# Changing an antibody's side chains against a MarR-type protein

The surface we are looking at is mostly helical, with small hydrophobic patches set among arginines and a short glycine loop at one edge. It belongs to an HTH marR-type domain-containing protein from Actinomycetes, and the binder covering it is an antibody Fv. Every structure and outcome here comes from computation, not measurement.

The target sequence is: MTTTPTVNPQIIGQAENAHKPLMARVLAPTGLTFHQWVTLNLTAANGGTVERELLVGRLTGALKIDDSAALQAITGLIDSALLEAQPATVELTDAGQARYREIRASIDEVMARVYRDIPAEDLAAAGRVLTLITARLNAEAAA

The starting antibody is: VH: QVQLVQSGPEVKKPGTSMKISCKASGFDLYGFTVQWVRQARGQRLEWIGWIEISYSIKNYAQKFQERVTITRDMSTSTAYMELSSLRSEDTAVYYCAALPDLLVDAEYWGQGTLVTVSS VL: DIQMTQSPSSLSASVGDRVTITCRASQSISEYLNWYQQKPGRAPKLLIYAAEFLASGVPSRFSGSGSGTDFTLTISSLQPEDFATYYCQQVGSEPSTFGQGTKLEIK

This is the structural model for those sequences.
């Protein structure tokens, strides 16, 4: 009889750390920092336009960085013309969208090999569990 | 303006197929999962399946497995759902909904597409 | 398939009222339950995910609770824009399934 380990903090941490060298390899030719990549990714996930304060909050929550570091990443992308500042929002520019797609395509090429032949149901189940655990951990940290 | 725009209403005869488009307007579906649900008049919502856009990973409800095909076109930021061998009980409003892979607290819905299957 | 049963099927209430809607699953779904609001002729709108967490942009008067088989959506002080049909959805097992809905009407 074969058993499978359950999701636990060590397995989560190992999976995260295994991503880091691949992420560094993908980002190296782009000139973007990891924080800038996450900023592009979060802006795209909000539909390409996001309230500035909401974006800062999503960055600090996701990366566990302070407001200053989040604003630095946003400003860097505006200076590179990948984001455009509006009075209350920031928007992906055409160049920002193209850069986002380019980087996602590079990540996805590598990850398609990693996720090969994993049943979609298993991936969905893992996503549900990790989503719930992350929400609970954030609530614990805020208490 | 961020929206999902679905193709217009269709009237179909039994035994034929229909294909609904779901296009992201003002944003890109890359990095999203698109789910498809339907709602017959006066009935509860019914889940059909989903496609994760970036990896083209798909899953269908068993009820639809033999008749449904969900696809995407990344160059036009559009997802598609095709249902074959239509029956009168397939008459419903069909919705697409896009969930960002990174964000679990946001969903974007299409306006709905009425498909009517009648002789 | 996991069947979802909502109570009540319809409810009349006044602006300012506290409203409670329940949803019961035919077997345990842990906390894998969403709540939706749907107005006539409109797509559903996500209110609550994972039984208790507010979706982006949803007012704090909405709250969810429950685990296992019994779940509750509460509106703490009903507003005019809250008159709609509310659905629960289990996402713990495929196929995902919805409750039959609770129609909330103005008294």
């Amino acid at each position: 009889m074969t058993t499978t380990p359950t999701v636990n903090p060590q397995i989560i941490g190992q999976a995260e750390n295994a991503h880091k060298p691949l992420m560094a390899r993908v980002l190296a030719p782009t000139g973007l920092t990891f924080h800038q990549w996450v900023t592009l990714n979060l802006t795209a996930a909000n539909g390409g336009t996001v309230e500035r304060e909401l974006l800062v909050g999503r960055l600090t929550g996701a990366l566990k960085i302070d407001d200053s570091a989040a604003l630095q990443a946003i400003t860097g992308l505006i200076d590179s013309a990948l984001l455009e500042a509006q009075p209350a929002t920031v928007e992906l520019t055409d160049a920002g969208q193209a850069r986002y797609r380019e980087i996602r395509a590079s990540i996805d090429e590598v990850m398609a090999r990693v996720y090969r032949d994993i049943p979609a149901e298993d991936l969905a189940a893992a996503g549900r569990v990790l989503t719930l655990i992350t929400a609970r951990l954030n609530a614990e940290a805020a208490a | 303006q961020v929206q999902l725009v679905q193709s217009g209403p269709e009237v179909k005869k039994p035994g034929t197929s229909m294909k609904i488009s779901c296009k992201a307007s003002g944003f890109d579906l890359y990095g999203f999962t698109v789910q498809w649900v339907r709602q017959a008049r006066g009935q509860r919502l019914e889940w059909i399946g989903w496609i994760e856009i970036s990896y083209s990973i798909k899953n269908y409800a068993q009820k639809f497995q033999e008749r449904v095909t969900i696809t995407r076109d990344m160059s036009t930021s559009t997802a598609y759902m095709e249902l074959s061998s239509l029956r009168s009980e397939d008459t419903a409003v069909y919705y697409c909904a896009a969930l960002p892979d990174l964000l679990v607290d946001a969903e974007y819905w299409g306006q709905g597409t009425l498909v009517t299957v009648s002789s | 398939d996991i069947q979802m049963t909502q109570s009540p099927s319809s409810l009349s209430a006044s602006v300012g009222d506290r409203v409670t809607i329940t949803c019961r699953a035919s077997q345990s779904i842990s906390e894998y339950l969403n709540w939706y609001q749907q107005k006539p002729g409109r797509a559903p709108k996500l209110l609550i995910y994972a039984a208790e967490f507010l979706a982006s942009g949803v007012p704090s008067r909405f709250s969810g609770s429950g685990s296992g088989t019994d779940f509750t959506l509460t509106i703490s002080s009903l507003q005019p824009e809250d008159f709609a049909t509310y659905y629960c959805q289990q996402v713990g097992s495929e196929p995902s399934t919805f409750g039959q809905g609770t129609k909330l009407e103005i008294k």

Residues are numbered sequentially along each chain, not by an antibody numbering scheme. Each variant is compared with the parent sequence, meaning the best design up to that point.

## 1. Heavy-chain Ser54Asp

We begin in CDR-H2, where heavy-chain Ser54 hydrogen-bonds to target Arg104. Changing it to aspartate is predicted to be helpful. The hydrogen bond becomes a salt bridge, and neighboring heavy-chain Tyr55 gains contact with target Ala112. The new carboxylate also lies against target Asp108, but attraction to the arginine apparently outweighs that repulsion. Asp54 joins the parent sequence.

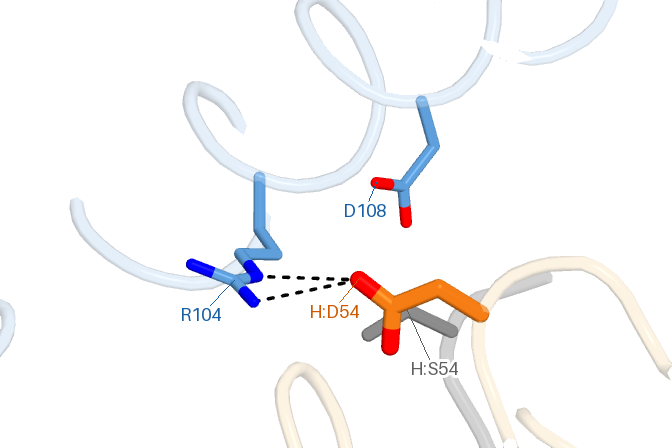
Heavy-chain Ser54Asp beside target Arg104 and Asp108, with the old side chain gray, the new one orange and target residues blue. Throughout, dashed lines are the polar contacts of just the one model drawn; only those that persist from model to model count as bonds in the text.

## 2. Heavy-chain Phe27Met + light-chain Tyr32Ala + Gly92Arg

Heavy-chain Phe27 rests on target Gly47. Light-chain Tyr32 covers target Arg128 and Leu132, while light-chain Gly92 hydrogen-bonds to that arginine through its backbone. This variant ranks far lower. Met27 only grazes the loop, Ala32 loses the ring's contacts, and Arg92 keeps the backbone bond but brings positive charge near Arg128. Any of these could contribute.

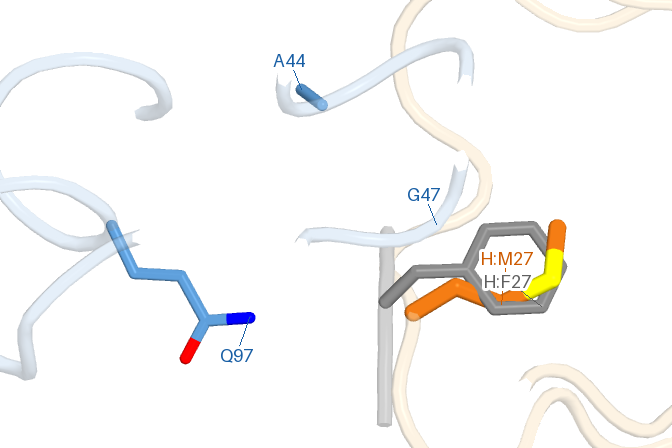
Heavy-chain Phe27Met with target Ala44, Gly47 and Gln97.

## 3. Heavy-chain Gly31Ser + Phe32Asp + Tyr108Phe

In the heavy chain, Gly31 brushes target Tyr100 and Arg104, Phe32 sits against target Ala45, and Tyr108 hydrogen-bonds to that alanine's backbone. Together the changes are predicted to be very harmful. Ser31 still brushes Arg104, but Asp32 and Phe108 both lose hold of the target. Giving up a hydrophobic contact and a hydrogen bond at the same alanine may explain the drop.

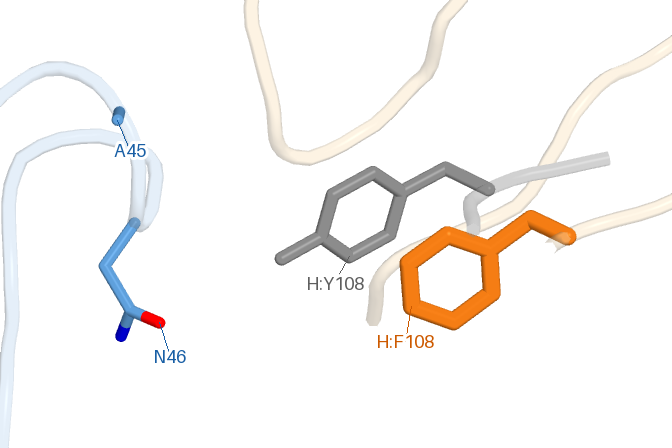
Heavy-chain Tyr108Phe near target Ala45 and Asn46.

## 4. Heavy-chain Asp105Trp

Now to CDR-H3, where heavy-chain Asp105 forms a salt bridge with target Arg58. With tryptophan here, the design ranks much lower. The indole lies against target Leu42 and Arg58, while heavy-chain Leu103 loses Arg58 and Val104 loses target Thr131. The added surface seems a poor trade for a charge pair and the neighbors' packing.

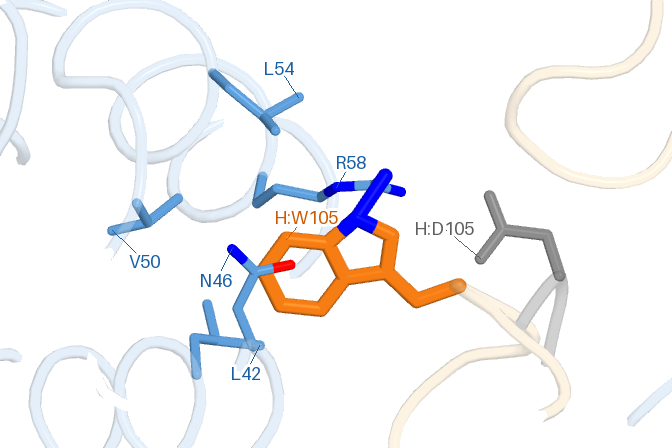
Heavy-chain Asp105Trp among target Leu42, Asn46, Val50, Leu54 and Arg58.

## 5. Heavy-chain Gly31Leu + Asp54Asn + light-chain Gly92Glu

Heavy-chain Gly31 and Asp54 both face target Arg104, one loosely and one through a salt bridge, and light-chain Gly92 makes its backbone bond to target Arg128. The combination ranks lower. Leu31 just reaches target Asn41, neutral Asn54 gives up the salt bridge, and Glu92 keeps the backbone bond without gaining a charge pair. Heavy-chain Asp28 also loses its bridge to target Arg101. Lost charge pairing is a plausible cause, though no change is isolated.

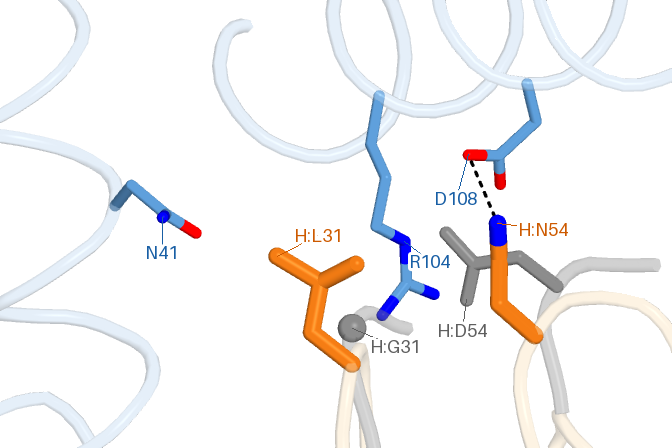
Heavy-chain Asp54Asn and Gly31Leu with target Asn41, Arg104 and Asp108.

## 6. Heavy-chain Asp101Asn

Target Arg104 has another salt-bridge partner in heavy-chain Asp101. Swapping this acid for its amide is predicted to be harmful. Asn101 makes no lasting contact with the target. Since the two side chains have nearly the same shape, the charge is probably what matters.

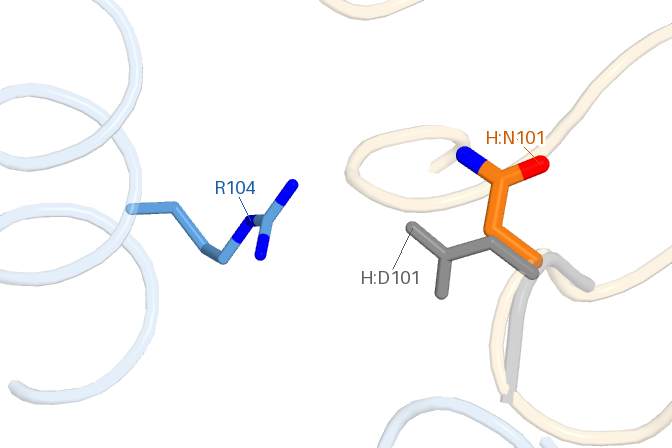
Heavy-chain Asp101Asn beside target Arg104.

## 7. Heavy-chain Leu102Val + Asp105Ala + light-chain Ser30Gly

Heavy-chain Leu102 contacts target Asn41 and Leu42, heavy-chain Asp105 pairs with target Arg58, and light-chain Ser30 has no regular partner on the target. Shortening all three ranks far lower. Val102 retains only Leu42, while Ala105 and Gly30 make no consistent contact. As with tryptophan at 105, heavy-chain Leu103 and Val104 lose contacts, which suggests that the aspartate helps position the loop.

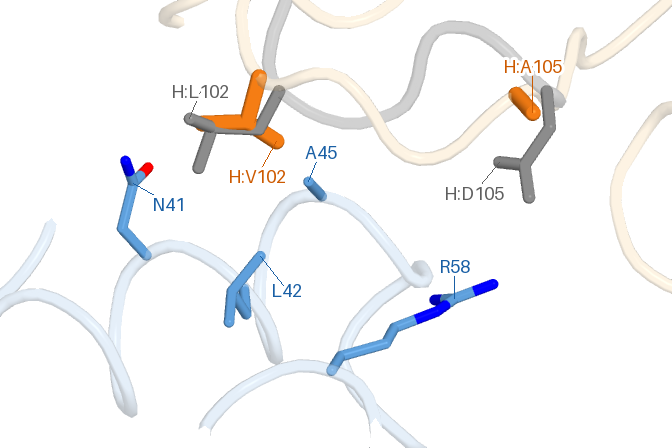
Heavy-chain Leu102Val and Asp105Ala with target Asn41, Leu42, Ala45 and Arg58.

## 8. Heavy-chain Asp54Trp

We return to heavy-chain Asp54, paired with target Arg104 and close to target Asp108. Tryptophan is predicted to be strongly harmful. It spreads across target Arg104, Ile107, Asp108 and Met111, even hydrogen-bonding to Asp108. But the salt bridge is gone, and heavy-chain Phe27, Tyr30 and Tyr55 each lose an interaction. A compact acid evidently suits this spot better than a broad ring.

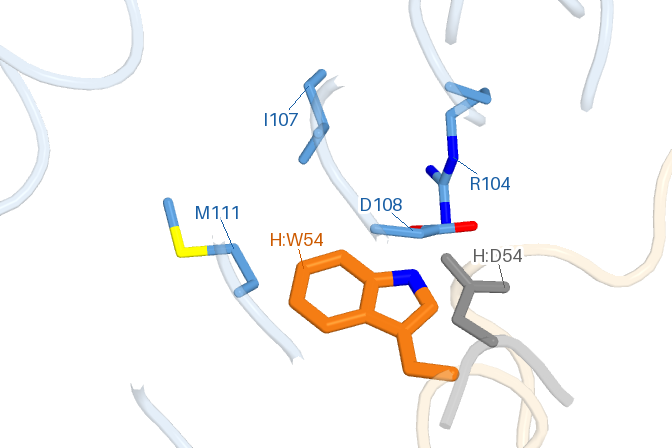
Heavy-chain Asp54Trp against target Arg104, Ile107, Asp108 and Met111.

## 9. Heavy-chain Gly31Glu

Here heavy-chain Gly31, only lightly touching target Tyr100 and Arg104, changes on its own. The glutamate variant ranks far lower. Locally it looks attractive, with a salt bridge to Arg104, a hydrogen bond to Tyr100 and packing against target Asn41 and Ala45. However, heavy-chain Val2, Tyr30 and Trp50 lose interactions. Perhaps a side chain here disturbs the loop's shape or the way the antibody sits.

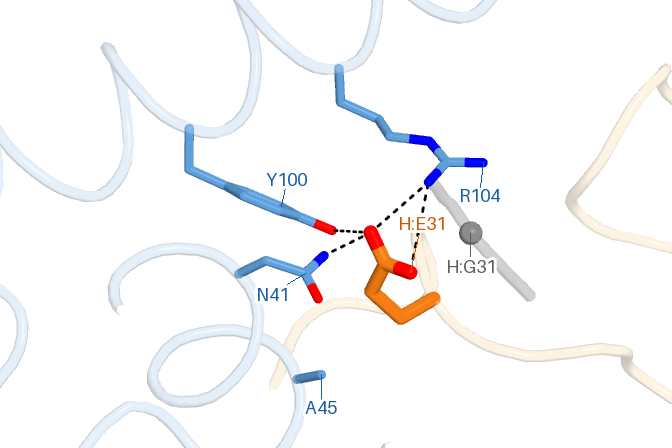
Heavy-chain Gly31Glu with target Asn41, Ala45, Tyr100 and Arg104.

## 10. Heavy-chain Tyr108Phe + light-chain Tyr32Phe + Ser56Pro

Each change removes a hydroxyl. Heavy-chain Tyr108 hydrogen-bonds to the backbone of target Ala45, light-chain Tyr32 lies over target Arg128 and Leu132, and light-chain Ser56 hydrogen-bonds to target Arg58. The set is predicted to be very harmful. Phe32 keeps its packing and adds target Val129, but Phe108 and Pro56 make only glancing contact. The lost hydrogen bonds may be responsible, although we cannot separate the effects.

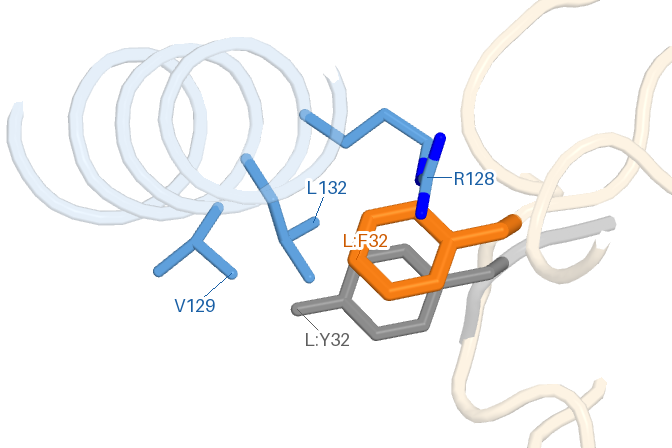
Light-chain Tyr32Phe over target Arg128, Val129 and Leu132.

## 11. Heavy-chain Pro100Phe

Heavy-chain Pro100 rests against target Ala45. Phenylalanine in its place is predicted to be harmless, ranking about level with the parent sequence. The ring keeps Ala45 and adds target Asn41, which heavy-chain Leu102 gives up. Gains and losses elsewhere seem to cancel too, and the parent sequence stays as it is.

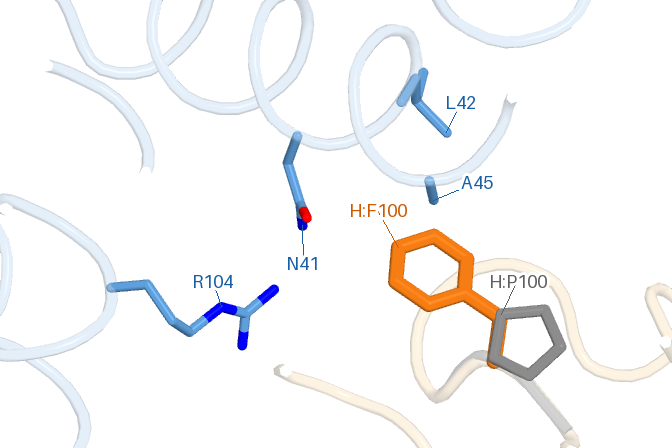
Heavy-chain Pro100Phe near target Asn41, Leu42, Ala45 and Arg104.

## 12. Light-chain Tyr32Trp

What about a larger ring in place of light-chain Tyr32, over target Arg128 and Leu132? The design ranks much lower. Tryptophan preserves both contacts and adds target Val129, so the contacts do not explain the result. Every variant replacing this tyrosine has fared badly, though only this one isolates it.

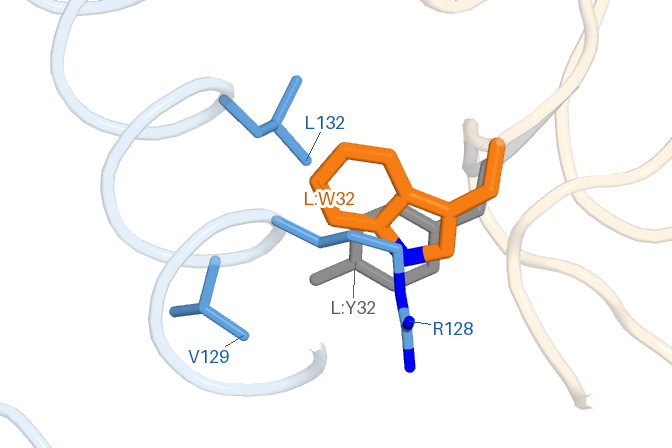
Light-chain Tyr32Trp over target Arg128, Val129 and Leu132.

## 13. Heavy-chain Pro100Phe + light-chain Val91Ile + Ser96Tyr

The change at heavy-chain Pro100, beside target Ala45, now comes with two in CDR-L3. Light-chain Val91 bonds to target Arg128 through its backbone, and light-chain Ser96 makes no stable target contact. This combination is predicted to be helpful. Phe100 again reaches target Asn41 and Ala45, Ile91 keeps the backbone bond, and Tyr96 skims target Ala124 and Arg128. Phe100 alone made little difference, so the light-chain changes probably contribute. All three enter the parent sequence.

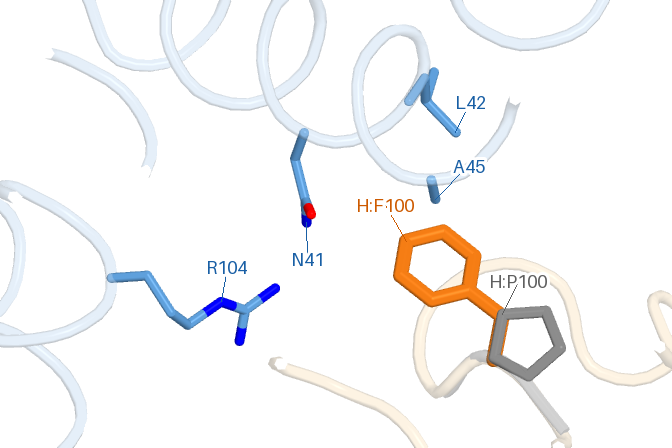
Heavy-chain Pro100Phe with target Asn41, Leu42, Ala45 and Arg104.

## 14. Light-chain Ile91Val

Light-chain Ile91, with its backbone bond to target Arg128, goes back to valine. The reversal is predicted to be harmless, with essentially the same rank, although Val91 only brushes the arginine. The extra methyl group therefore seems unimportant. That points to Tyr96, alone or with Phe100, as the likely source of the previous gain. The parent sequence keeps Ile91.

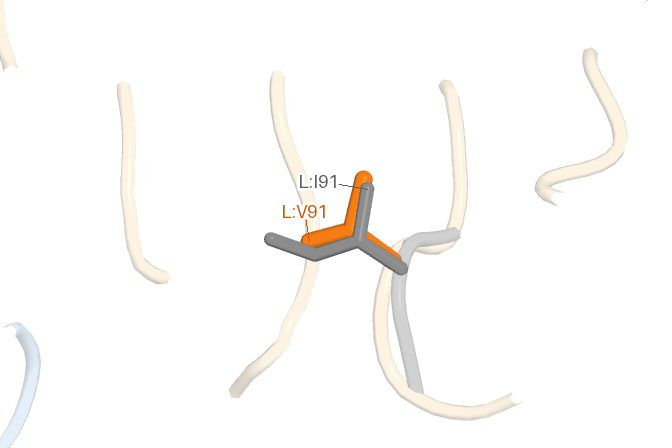
Light-chain Ile91Val, with no target residue close enough to be drawn.

## 15. Heavy-chain Gly31Glu + Asp101Tyr + Leu102Val

In the current heavy chain, Gly31 grazes target Arg104, Asp101 forms a salt bridge with it, and Leu102 contacts target Leu42. This variant ranks lower. Glu31 pairs with Arg104 and hydrogen-bonds to target Asn41, Tyr101 loses contact, and Val102 keeps Leu42. Heavy-chain Phe32 also slips off target Ala45. An acid at 31 apparently cannot stand in for the one at 101, consistent with the earlier single changes.

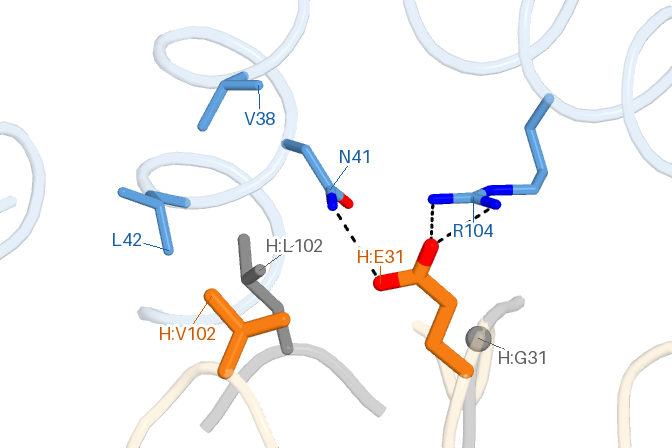
Heavy-chain Leu102Val and Gly31Glu with target Val38, Asn41, Leu42 and Arg104.

## 16. Heavy-chain Ala106Val

Heavy-chain Ala106, in CDR-H3, has no persistent contact with the target. With valine, the design ranks higher. The new side chain only just reaches target Arg58, too little to explain the gain with confidence. Its branched shape might steady the loop. Val106 is carried into the parent sequence.

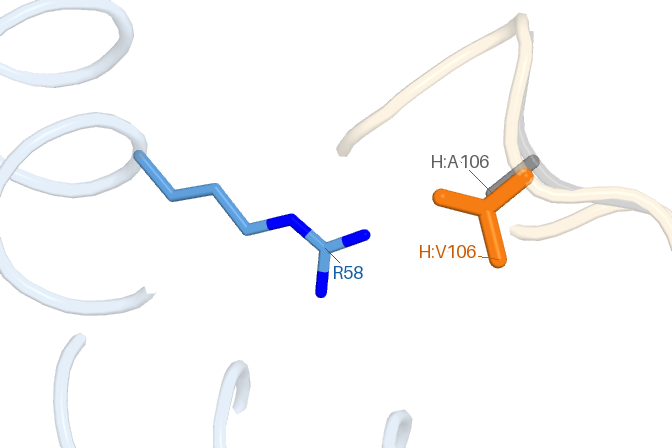
Heavy-chain Ala106Val near target Arg58.

## 17. Heavy-chain Gly31Asn

Heavy-chain Gly31, still in light contact with target Arg104, now becomes asparagine. The change is predicted to be harmful. Asn31 hydrogen-bonds to target Asn41, and heavy-chain Phe100 gains target Leu42, so lost packing offers no clear explanation. Variants with serine, leucine, glutamate or asparagine here all rank lower, suggesting that the loop depends on glycine's small size or backbone freedom.

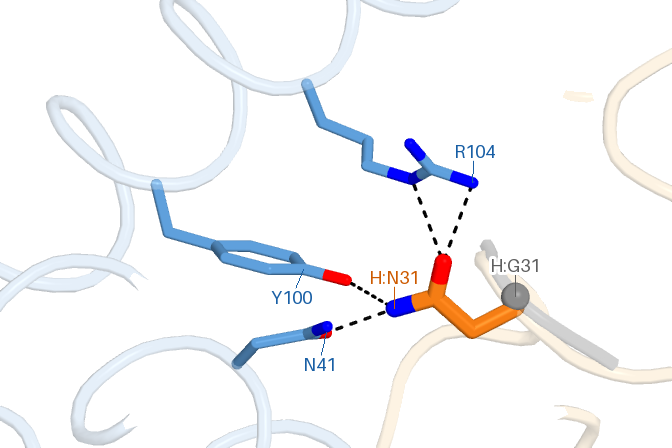
Heavy-chain Gly31Asn with target Asn41, Tyr100 and Arg104.

## What this target asks of a binder

The best design is variant 16, carrying heavy-chain Ser54Asp + Pro100Phe + Ala106Val and light-chain Val91Ile + Ser96Tyr. It ranks far higher than the starting antibody, and its interface is predicted with confidence.

Its sequence is: VH: QVQLVQSGPEVKKPGTSMKISCKASGFDLYGFTVQWVRQARGQRLEWIGWIEIDYSIKNYAQKFQERVTITRDMSTSTAYMELSSLRSEDTAVYYCAALFDLLVDVEYWGQGTLVTVSS VL: DIQMTQSPSSLSASVGDRVTITCRASQSISEYLNWYQQKPGRAPKLLIYAAEFLASGVPSRFSGSGSGTDFTLTISSLQPEDFATYYCQQIGSEPYTFGQGTKLEIK

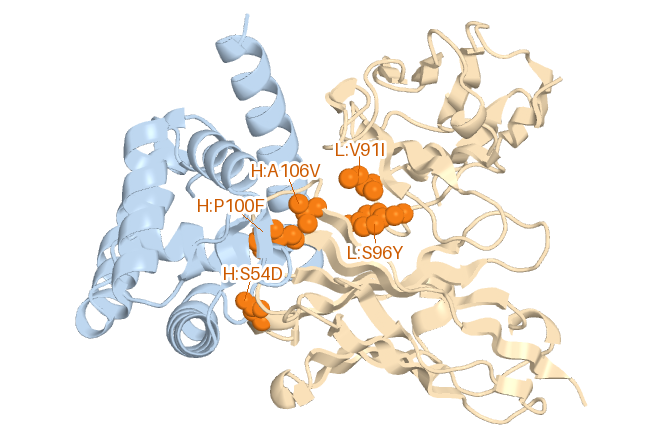
The whole final complex, with the target pale blue, the antibody pale orange and side chains that differ from the start as orange spheres.

The predictions favor well-placed acids facing the target's arginines. In the final model, heavy-chain Asp54 pairs with target Arg104, heavy-chain Asp28 with target Arg101, and light-chain Glu31 with target Arg136, though the last two acids were never varied. Heavy-chain Asp101 and Asp105 also look worth keeping, even though their salt bridges are not evident in that model.

Between the charges, the predictions favor hydrophobic cover: heavy-chain Phe32 and Phe100 on target Ala45, heavy-chain Leu102 and Leu103 on target Leu42, and light-chain Tyr32 over target Arg128 and Leu132. Heavy-chain Tyr108 supplies a hydroxyl to the Ala45 backbone. At the margins, valine at heavy-chain 106 is favored, and probably tyrosine at light-chain 96.

They disfavor replacing heavy-chain Gly31, neutralizing the aspartates tested, and putting tryptophan at heavy-chain 54 or 105 or light-chain 32. On this surface, extra contacts alone are a poor guide to better predicted binding.